Student: A tryptophan sits in a helix at this site, with a phenylalanine on a nearby loop. The target is a bacterial nuclear transport factor 2 family protein: MKAEELAKAWIEGWNAGRPDEIPLAENFVHKSPFGEVRGRSKYLEWVKPLAAENVTDLRVQRLMGSDQEAVIHFIMMTPNGPVDCCDWVVCNDGQISAIHSFYDASGLDTSG

The starting nanobody, numbered sequentially along its chain, is: EVQLVESGGGLVQAGGSLRLSCVASGIDLRYARLAWYRQPPGNERDWVATIAGFFTAHADSVKGRFTVSRDNAKNTLYLQMNSLEPEDTATYYCWDHLREIWGQGTLVTVSS

Structure prediction before any mutation:
């Protein structure tokens, strides 16, 4: 699989509520405004409860890539409104080895 | 140094309510992946609820009764516990997934 196809599989897996079906490498690294998570198993432990309780709606806008890397721009629909996101996807041997997710988290202020 | 300090535990009658607090220092809660766990007497720690970004998730045993939330201005994570049952008796812990840091815990005792 080329990186563009894997980037689509990344979005589709999340939208299906099945992040464990995404072809992630064993040594997968996820980096985001929340920090860095190393390892497929550790990442999935984190995200599976969220995927189970929330309806994920990621709307692809643009996708560009090469054989080994892709960048996918999508809108994440959240309870607080839409969020522009950009994921840099790195692939190796037909699996995603890294995601670097960029987005504006300023809408997270829900002070009481 | 990152620290998590829980408070708000105590003795409450069945059917009552409590709100637990976890004050975080050394991190920005907007960018943290935090969870509540609980340890009933003589048992292992069980996951209760997670908050990450714009989304929350709750264990099936507490859905509809417990709600996780945060106040970014106070850098505080909350667990609102309603319709408490004797089986909710436990020490409740705040957990930072990325840094693998536990708070010291706060005891909740629910009497019949």
């Amino acid at each position: 699989m080329k990186a563009e196809e894997l980037a689509k599989a990344w979005i589709e897996g999340w939208n299906a509520g099945r992040p464990d079906e995404i072809p992630l490498a064993e040594n997968f690294v996820h980096k985001s405004p929340f920090g860095e998570v190393r390892g497929r198993s550790k990442y999935l432990e984190w995200v599976k409860p969220l995927a189970a309780e929330n309806v994920t709606d990621l709307r692809v806008q643009r996708l560009m890539g090469s054989d080994q890397e892709a960048v996918i721009h999508f809108i994440m629909m959240t309870p607080n409104g839409p969020v522009d996101c950009c994921d840099w996807v790195v692939c190796n041997d037909g699996q995603i080895s890294a995601i670097h997710s960029f987005y504006d988290a300023s809408g997270l202020d829900t002070s009481g | 140094e990152v620290q998590l300090v829980e408070s708000g535990g105590g003795l409450v009658q069945a059917g009552g309510s409590l709100r637990l607090s976890c004050v975080a220092s050394g991190i920005d809660l907007r960018y943290a992946r935090l969870a509540w766990y609980r340890q009933p007497p003589g048992n292992e720690r069980d996951w209760v609820a997670t908050i990450a970004g714009f989304f929350t998730a709750h264990a099936d045993s507490v859905k509809g009764r417990f709600t996780v939330s945060r106040d970014n201005a106070k850098n505080t994570l909350y667990l609102q516990m309603n319709s408490l049952e004797p089986e909710d008796t436990a020490t409740y812990y705040c957990w930072d997934h990325l840094r693998e840091i536990w708070g010291q815990g706060t005891l909740v005792t629910v009497s019949s």

Tutor: That is target W46, which meets binder R33 and H97. The structures are models and the binding effects computed estimates, untested by experiment. Each design is compared with the parent sequence, the best so far.

Student: What does Y31T+G53K+F55L do to binding?

Tutor: It greatly impairs predicted binding. In the parent, CDR1's Y31 lies against target P33 and A105; in CDR2, G53 grazes target F34 and L108, and F55 meets target N54, M76, T78 and P79. The variant has no reliable pose, so the cause is unclear.

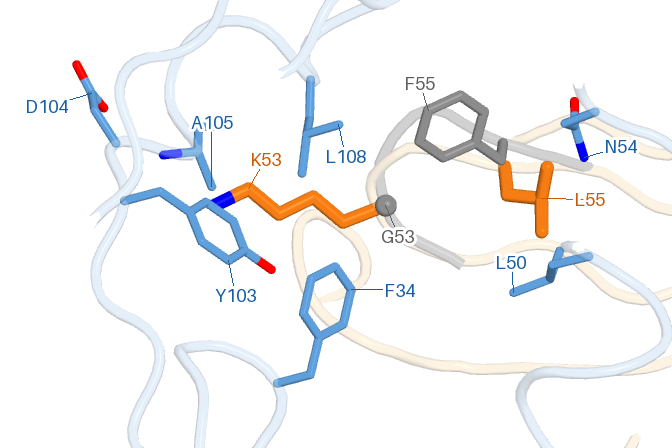
F55L and G53K overlaid on the parent's pose near target F34, L50 and L108, with old side chains gray, new ones orange and target residues blue. Here and below, any dashes link polar atoms that lie close in one sampled model; only those that persist from model to model count as bonds in the text.

Student: How does A57I stack up?

Tutor: Far behind in the predictions, with no dependable pose. Binder A57 nestles against target helix residues P49, L50 and E53, where there is probably room for a methyl group but little more.

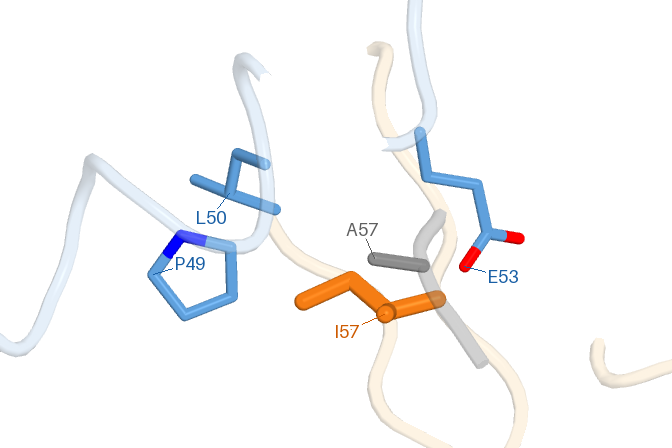
A57I beside target P49, L50 and E53.

Student: Would F54R bind better or worse?

Tutor: Much worse, by prediction, and its placement is uncertain. Binder F54 covers target M76, T78, N80, V83, G107 and L108. This largely nonpolar patch probably compensates poorly for stripping water from a charged group.

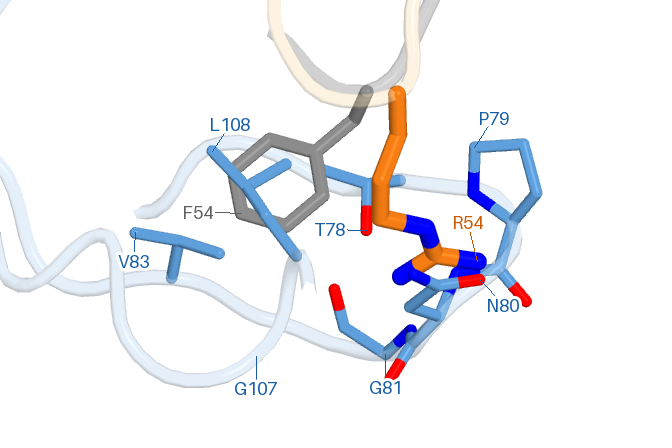
F54R overlaid on the parent's pose near target T78, V83 and L108.

Student: How would Y31R+A52L+H97L change engagement?

Tutor: It strengthens predicted engagement and becomes the parent sequence. R31 keeps the tyrosine's contacts, adding a hydrogen bond to target A105's backbone and a salt bridge with target D109. L52 presses against target F34 and L50, which alanine only brushed. In CDR3, L97 trades histidine's hydrogen bond to target W46 for packing against both W46 and K42. Binder F54 meanwhile leaves target M76, V83 and G107. No edit can take sole credit.

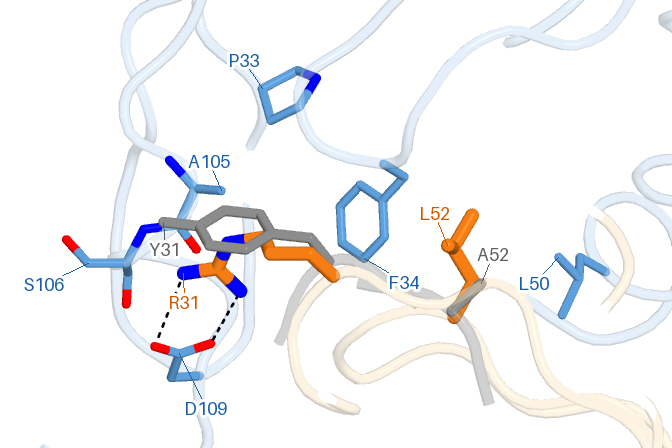
Y31R and A52L among target P33, F34, L50, A105 and D109.

Student: What is the effect of A32I?

Tutor: Predicted binding suffers badly. Binder A32 skims target F34, while isoleucine makes no lasting target contact. Neighboring R31 loses its packing on target A105 and its bridge to D109, suggesting that the added bulk shifts CDR1.

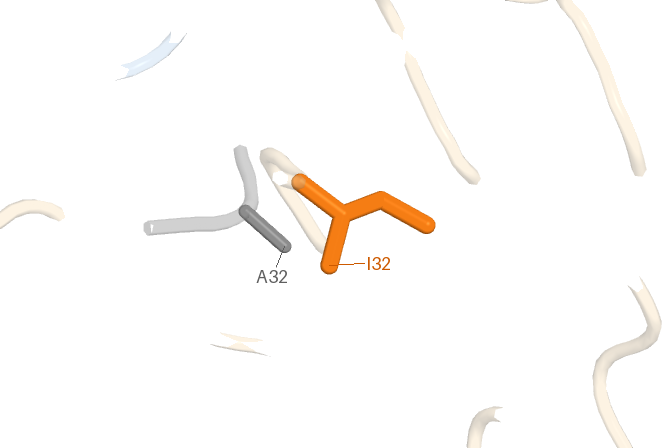
A32I, with no target residue close enough to draw.

Student: Where does R31I+L34T+G53N stand?

Tutor: Behind the parent in modeled binding. I31 touches target F34 but gives up arginine's links to A105 and D109, plausibly a costly exchange. Binder position 34 stays marginal to target W46, and N53 gains contact with target F34 and L108. Their separate effects are unknown.

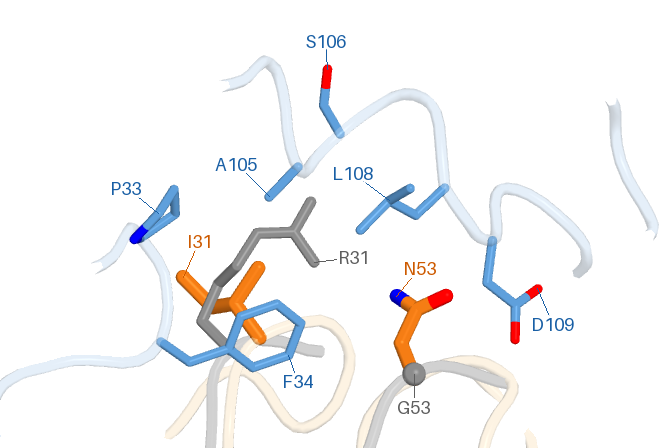
R31I and G53N near target F34, A105, L108 and D109.

Student: Is I51L+T56V+L98F better or worse?

Tutor: It is expected to bind far worse. Binder position 51 loses its faint contact with target W46. V56 keeps the backbone hydrogen bond to target N54, and F98 extends leucine's contact with target G35 to E36. Elsewhere, binder R31 loses target D109 and binder R33 loses target V37, so a disturbed CDR1 may contribute.

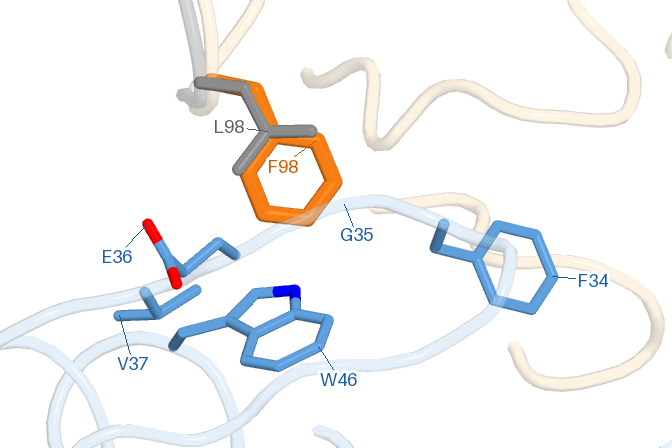
L98F beside target G35, E36 and V37.

Student: What happens to engagement with L52R+F54L+H58D?

Tutor: It weakens sharply in the predictions, leaving no trustworthy pose. Binder L52 lay against target F34 and L50, binder F54 against target P79, N80 and L108 through T110, and H58's backbone bonded to target E53. A charge on a nonpolar patch and an acid near glutamate are both suspects.

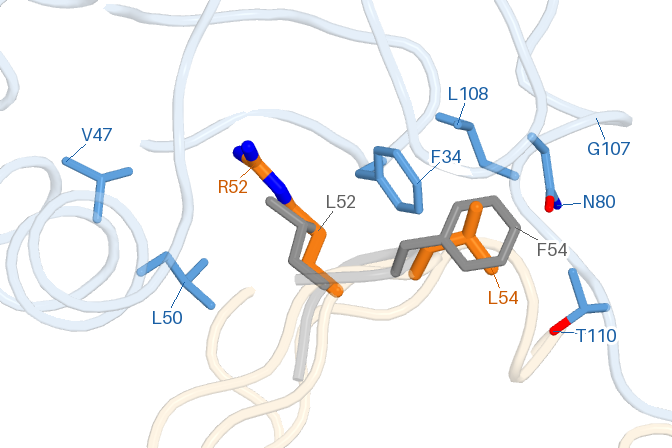
F54L and L52R near target F34, L50, N80 and L108.

Student: What does R30D do?

Tutor: It leaves predicted binding essentially unchanged, and the parent stays. Binder R30 rests against target D109, so aspartate brings like charges together. New hydrogen bonds from binder R33 to target S32 and F34's backbone might offset that repulsion.

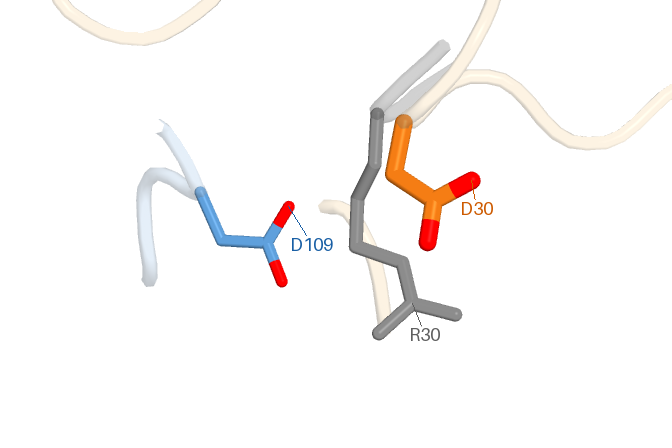
R30D next to target D109.

Student: How does R33N+G53L+T56V compare?

Tutor: It trails the parent in computed binding. Binder R33 spans target V37 and W46, whereas the shorter asparagine only grazes target F34. L53 gains contact with target F34 and L108, and V56 retains its backbone bond. Binder T50 also loses target W46 and L50, and R31 its salt bridge. Poorer coverage of the tryptophan may contribute.

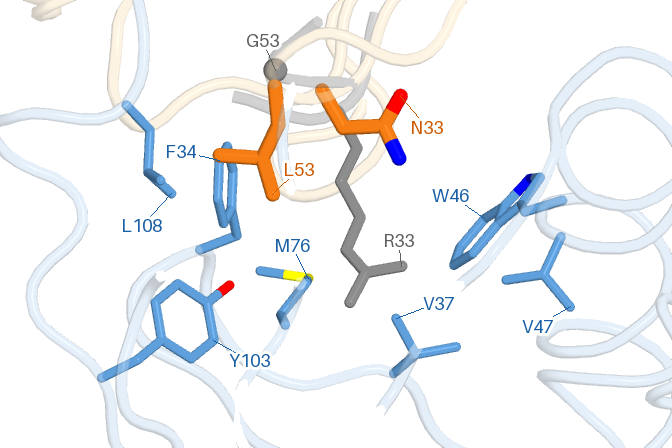
R33N and G53L near target F34, V37, W46 and L108.

Student: Would R31F bind better or worse?

Tutor: Worse, according to the predictions. Phenylalanine still touches target A105 but loses P33, the backbone hydrogen bond and the D109 salt bridge. This single edit suggests that arginine's charged, hydrogen-donating tip suits the spot better than a nonpolar ring.

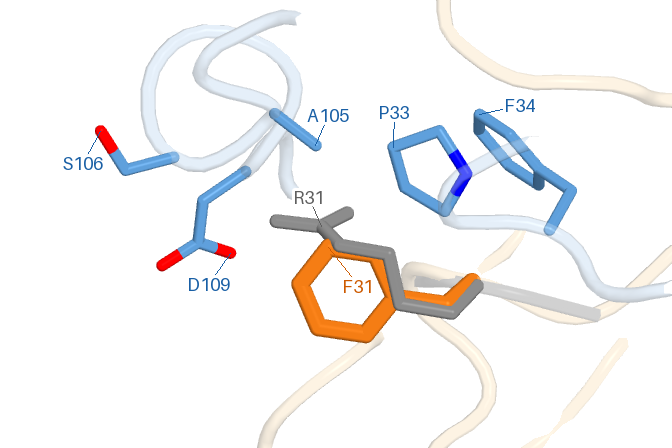
R31F beside target P33, A105 and D109.

Student: How would F55I change engagement?

Tutor: It strengthens modeled engagement and is carried forward. Both side chains contact target N54, so the local contacts don't explain the gain. Elsewhere, binder R33 bonds to target F34's backbone, F54 reaches target S111, and H58 gains a hydrogen bond to target E53. The smaller side chain may let the loops settle differently.

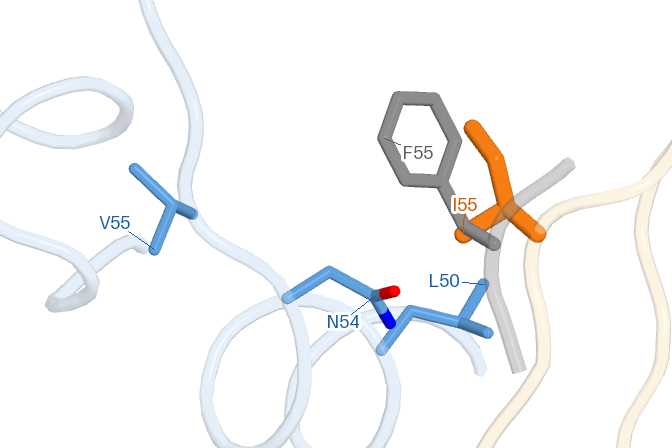
F55I near target L50, N54 and V55.

Student: What does G53S do to binding?

Tutor: Predicted binding holds steady, so glycine stays. Serine touches target F34 more fully and hydrogen-bonds to target L108's backbone, but binder F54 loses its own backbone bond to L108. This looks like an even trade.

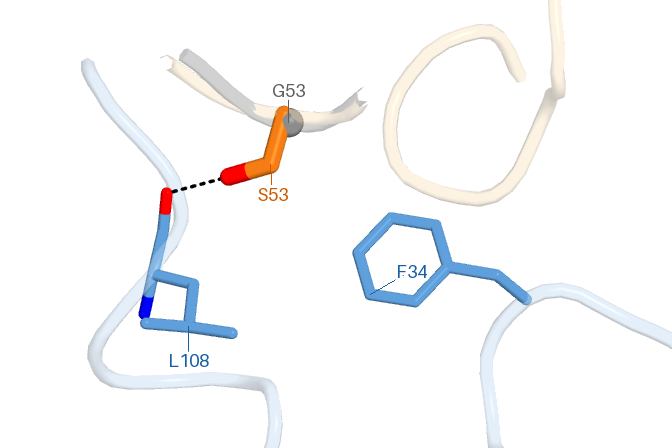
G53S beside target F34 and L108.

Student: How does F54I stack up?

Tutor: Ahead in predicted binding, making it the parent sequence. Isoleucine keeps target P79, N80, L108 and T110, though it drops S111 and the backbone bond to L108. Binder R30 gains a salt bridge with target D109, and I55 reaches target L50. A compact hydrophobe here may help its neighbors fit.

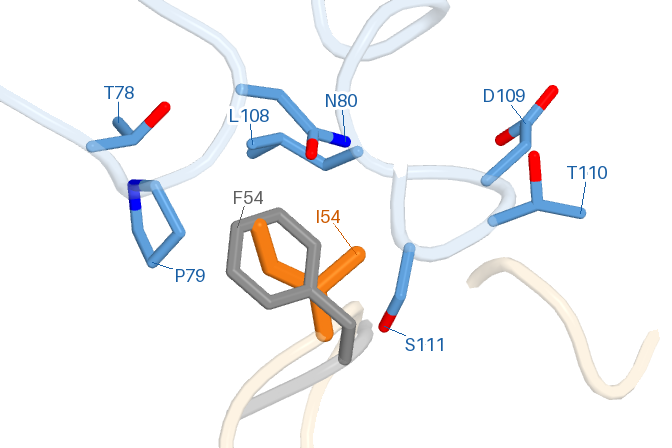
F54I among target P79, N80, L108 and T110.

Student: Is L97V better or worse?

Tutor: It is predicted to bind worse. Binder L97 reaches target V37, K42 and W46, while valine retains only W46. Being a carbon shorter, it probably leaves this surface underfilled.

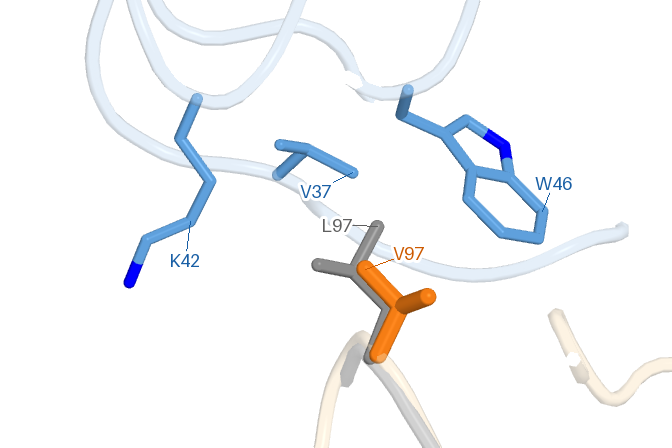
L97V facing target V37, K42 and W46.

Student: How does R31G+L34A+I51L affect engagement?

Tutor: Computed engagement weakens greatly, and no convincing pose emerges. Glycine removes the side chain that held target P33, A105 and D109. Binder L34 and I51 hardly meet target W46, but may support the nanobody's fold. The blame cannot be divided.

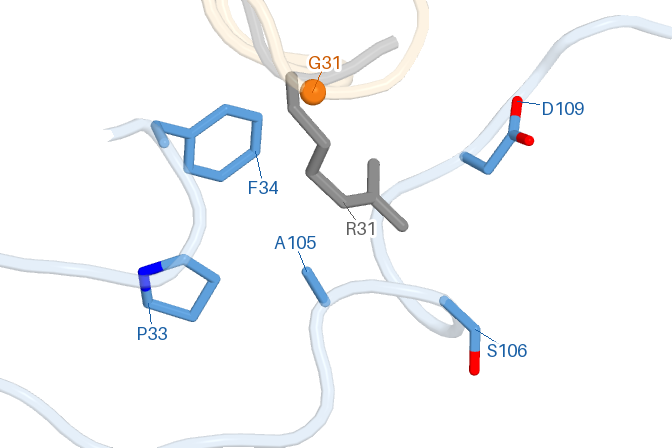
R31G near target P33, A105 and D109.

Student: What is the effect of L34Y?

Tutor: It impairs predicted binding. Both binder residues only graze target W46, so the contacts offer no explanation. Tyrosine might fit poorly within the nanobody itself.

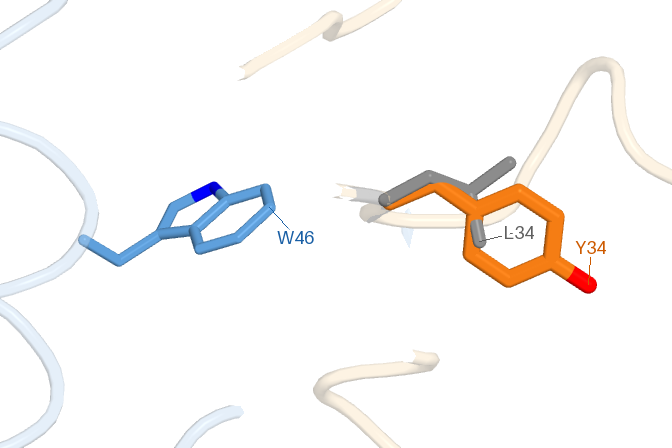
L34Y near target W46.

Student: Where does L97Y stand?

Tutor: Far behind in modeled binding. Tyrosine keeps target V37, K42 and W46 and adds a hydrogen bond to K42's backbone. However, binder R33 loses target V37 and its bond to F34's backbone. The larger ring may crowd that arginine, costing more than it gains.

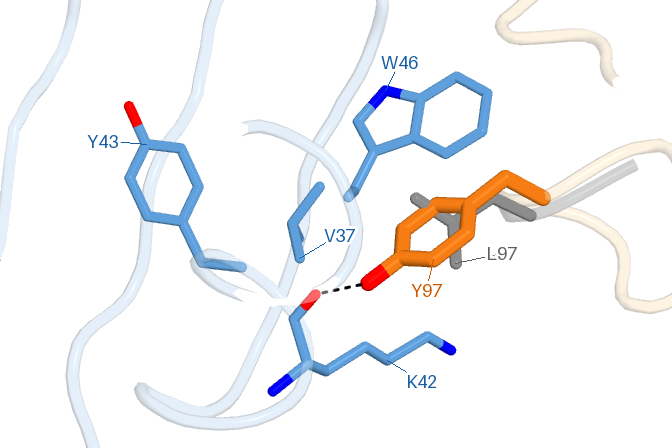
L97Y among target V37, K42, Y43 and W46.

Student: Would L34F+I54D+T56A bind better or worse?

Tutor: Far worse, by prediction. Binder position 34 remains marginal to target W46, and A56 keeps the backbone bond. D54 replaces isoleucine's packing with hydrogen bonds to target N80 and T110, while binder R30 loses its D109 bridge and R31 loses target A105. An acid may suit this loop poorly, though the edits are not separated.

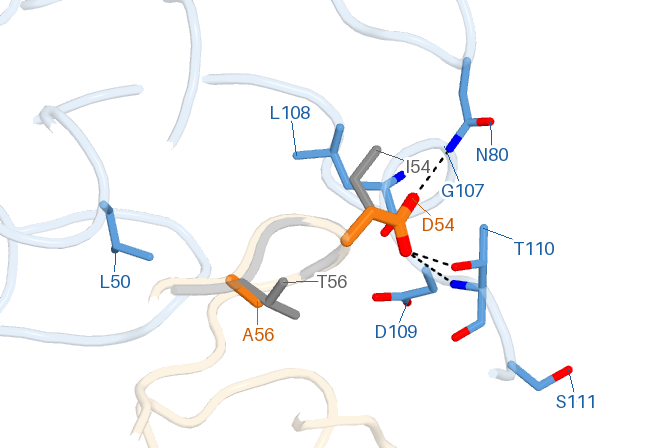
I54D and T56A near target L50, N80, D109 and T110.

Student: Which design is best overall?

Tutor: The one carrying Y31R+A52L+F54I+F55I+H97L, predicted to bind far better than the start, with a confidently modeled interface: EVQLVESGGGLVQAGGSLRLSCVASGIDLRRARLAWYRQPPGNERDWVATILGIITAHADSVKGRFTVSRDNAKNTLYLQMNSLEPEDTATYYCWDLLREIWGQGTLVTVSS

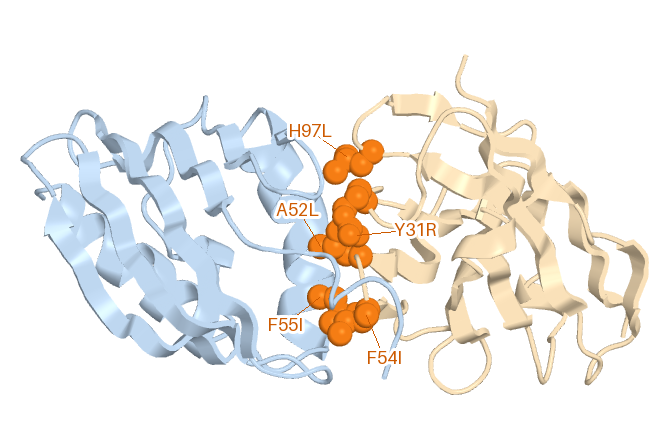
The final complex, with the target pale blue, the binder pale orange and side chains that differ from the start as orange spheres.

Student: What does this target want from a binder?

Tutor: The predictions favor well-fitted nonpolar contacts bordered by complementary charges. Around target W46 and V37, they favor binder R33 alongside L97, where valine seems too short and tyrosine too large. In CDR2, they favor isoleucine at 54 against target P79 and L108, isoleucine at 55 against target L50 and N54, and a small alanine at 57. Binder L52 covers target F34 and L50, though its benefit is never isolated.

Among polar contacts, they favor binder R31, reaching target A105's backbone and D109. Binder R30, K63 and E100 also pair with target D109, E53 and K42 respectively, while the backbone at binder 56 and 58 bonds to target N54 and E53.

They disfavor charge at binder 54, extra bulk at 32 and 57, and replacing L34, despite its minimal target contact. Above all, they disfavor gaining a local contact at the cost of those that R31 and R33 already make.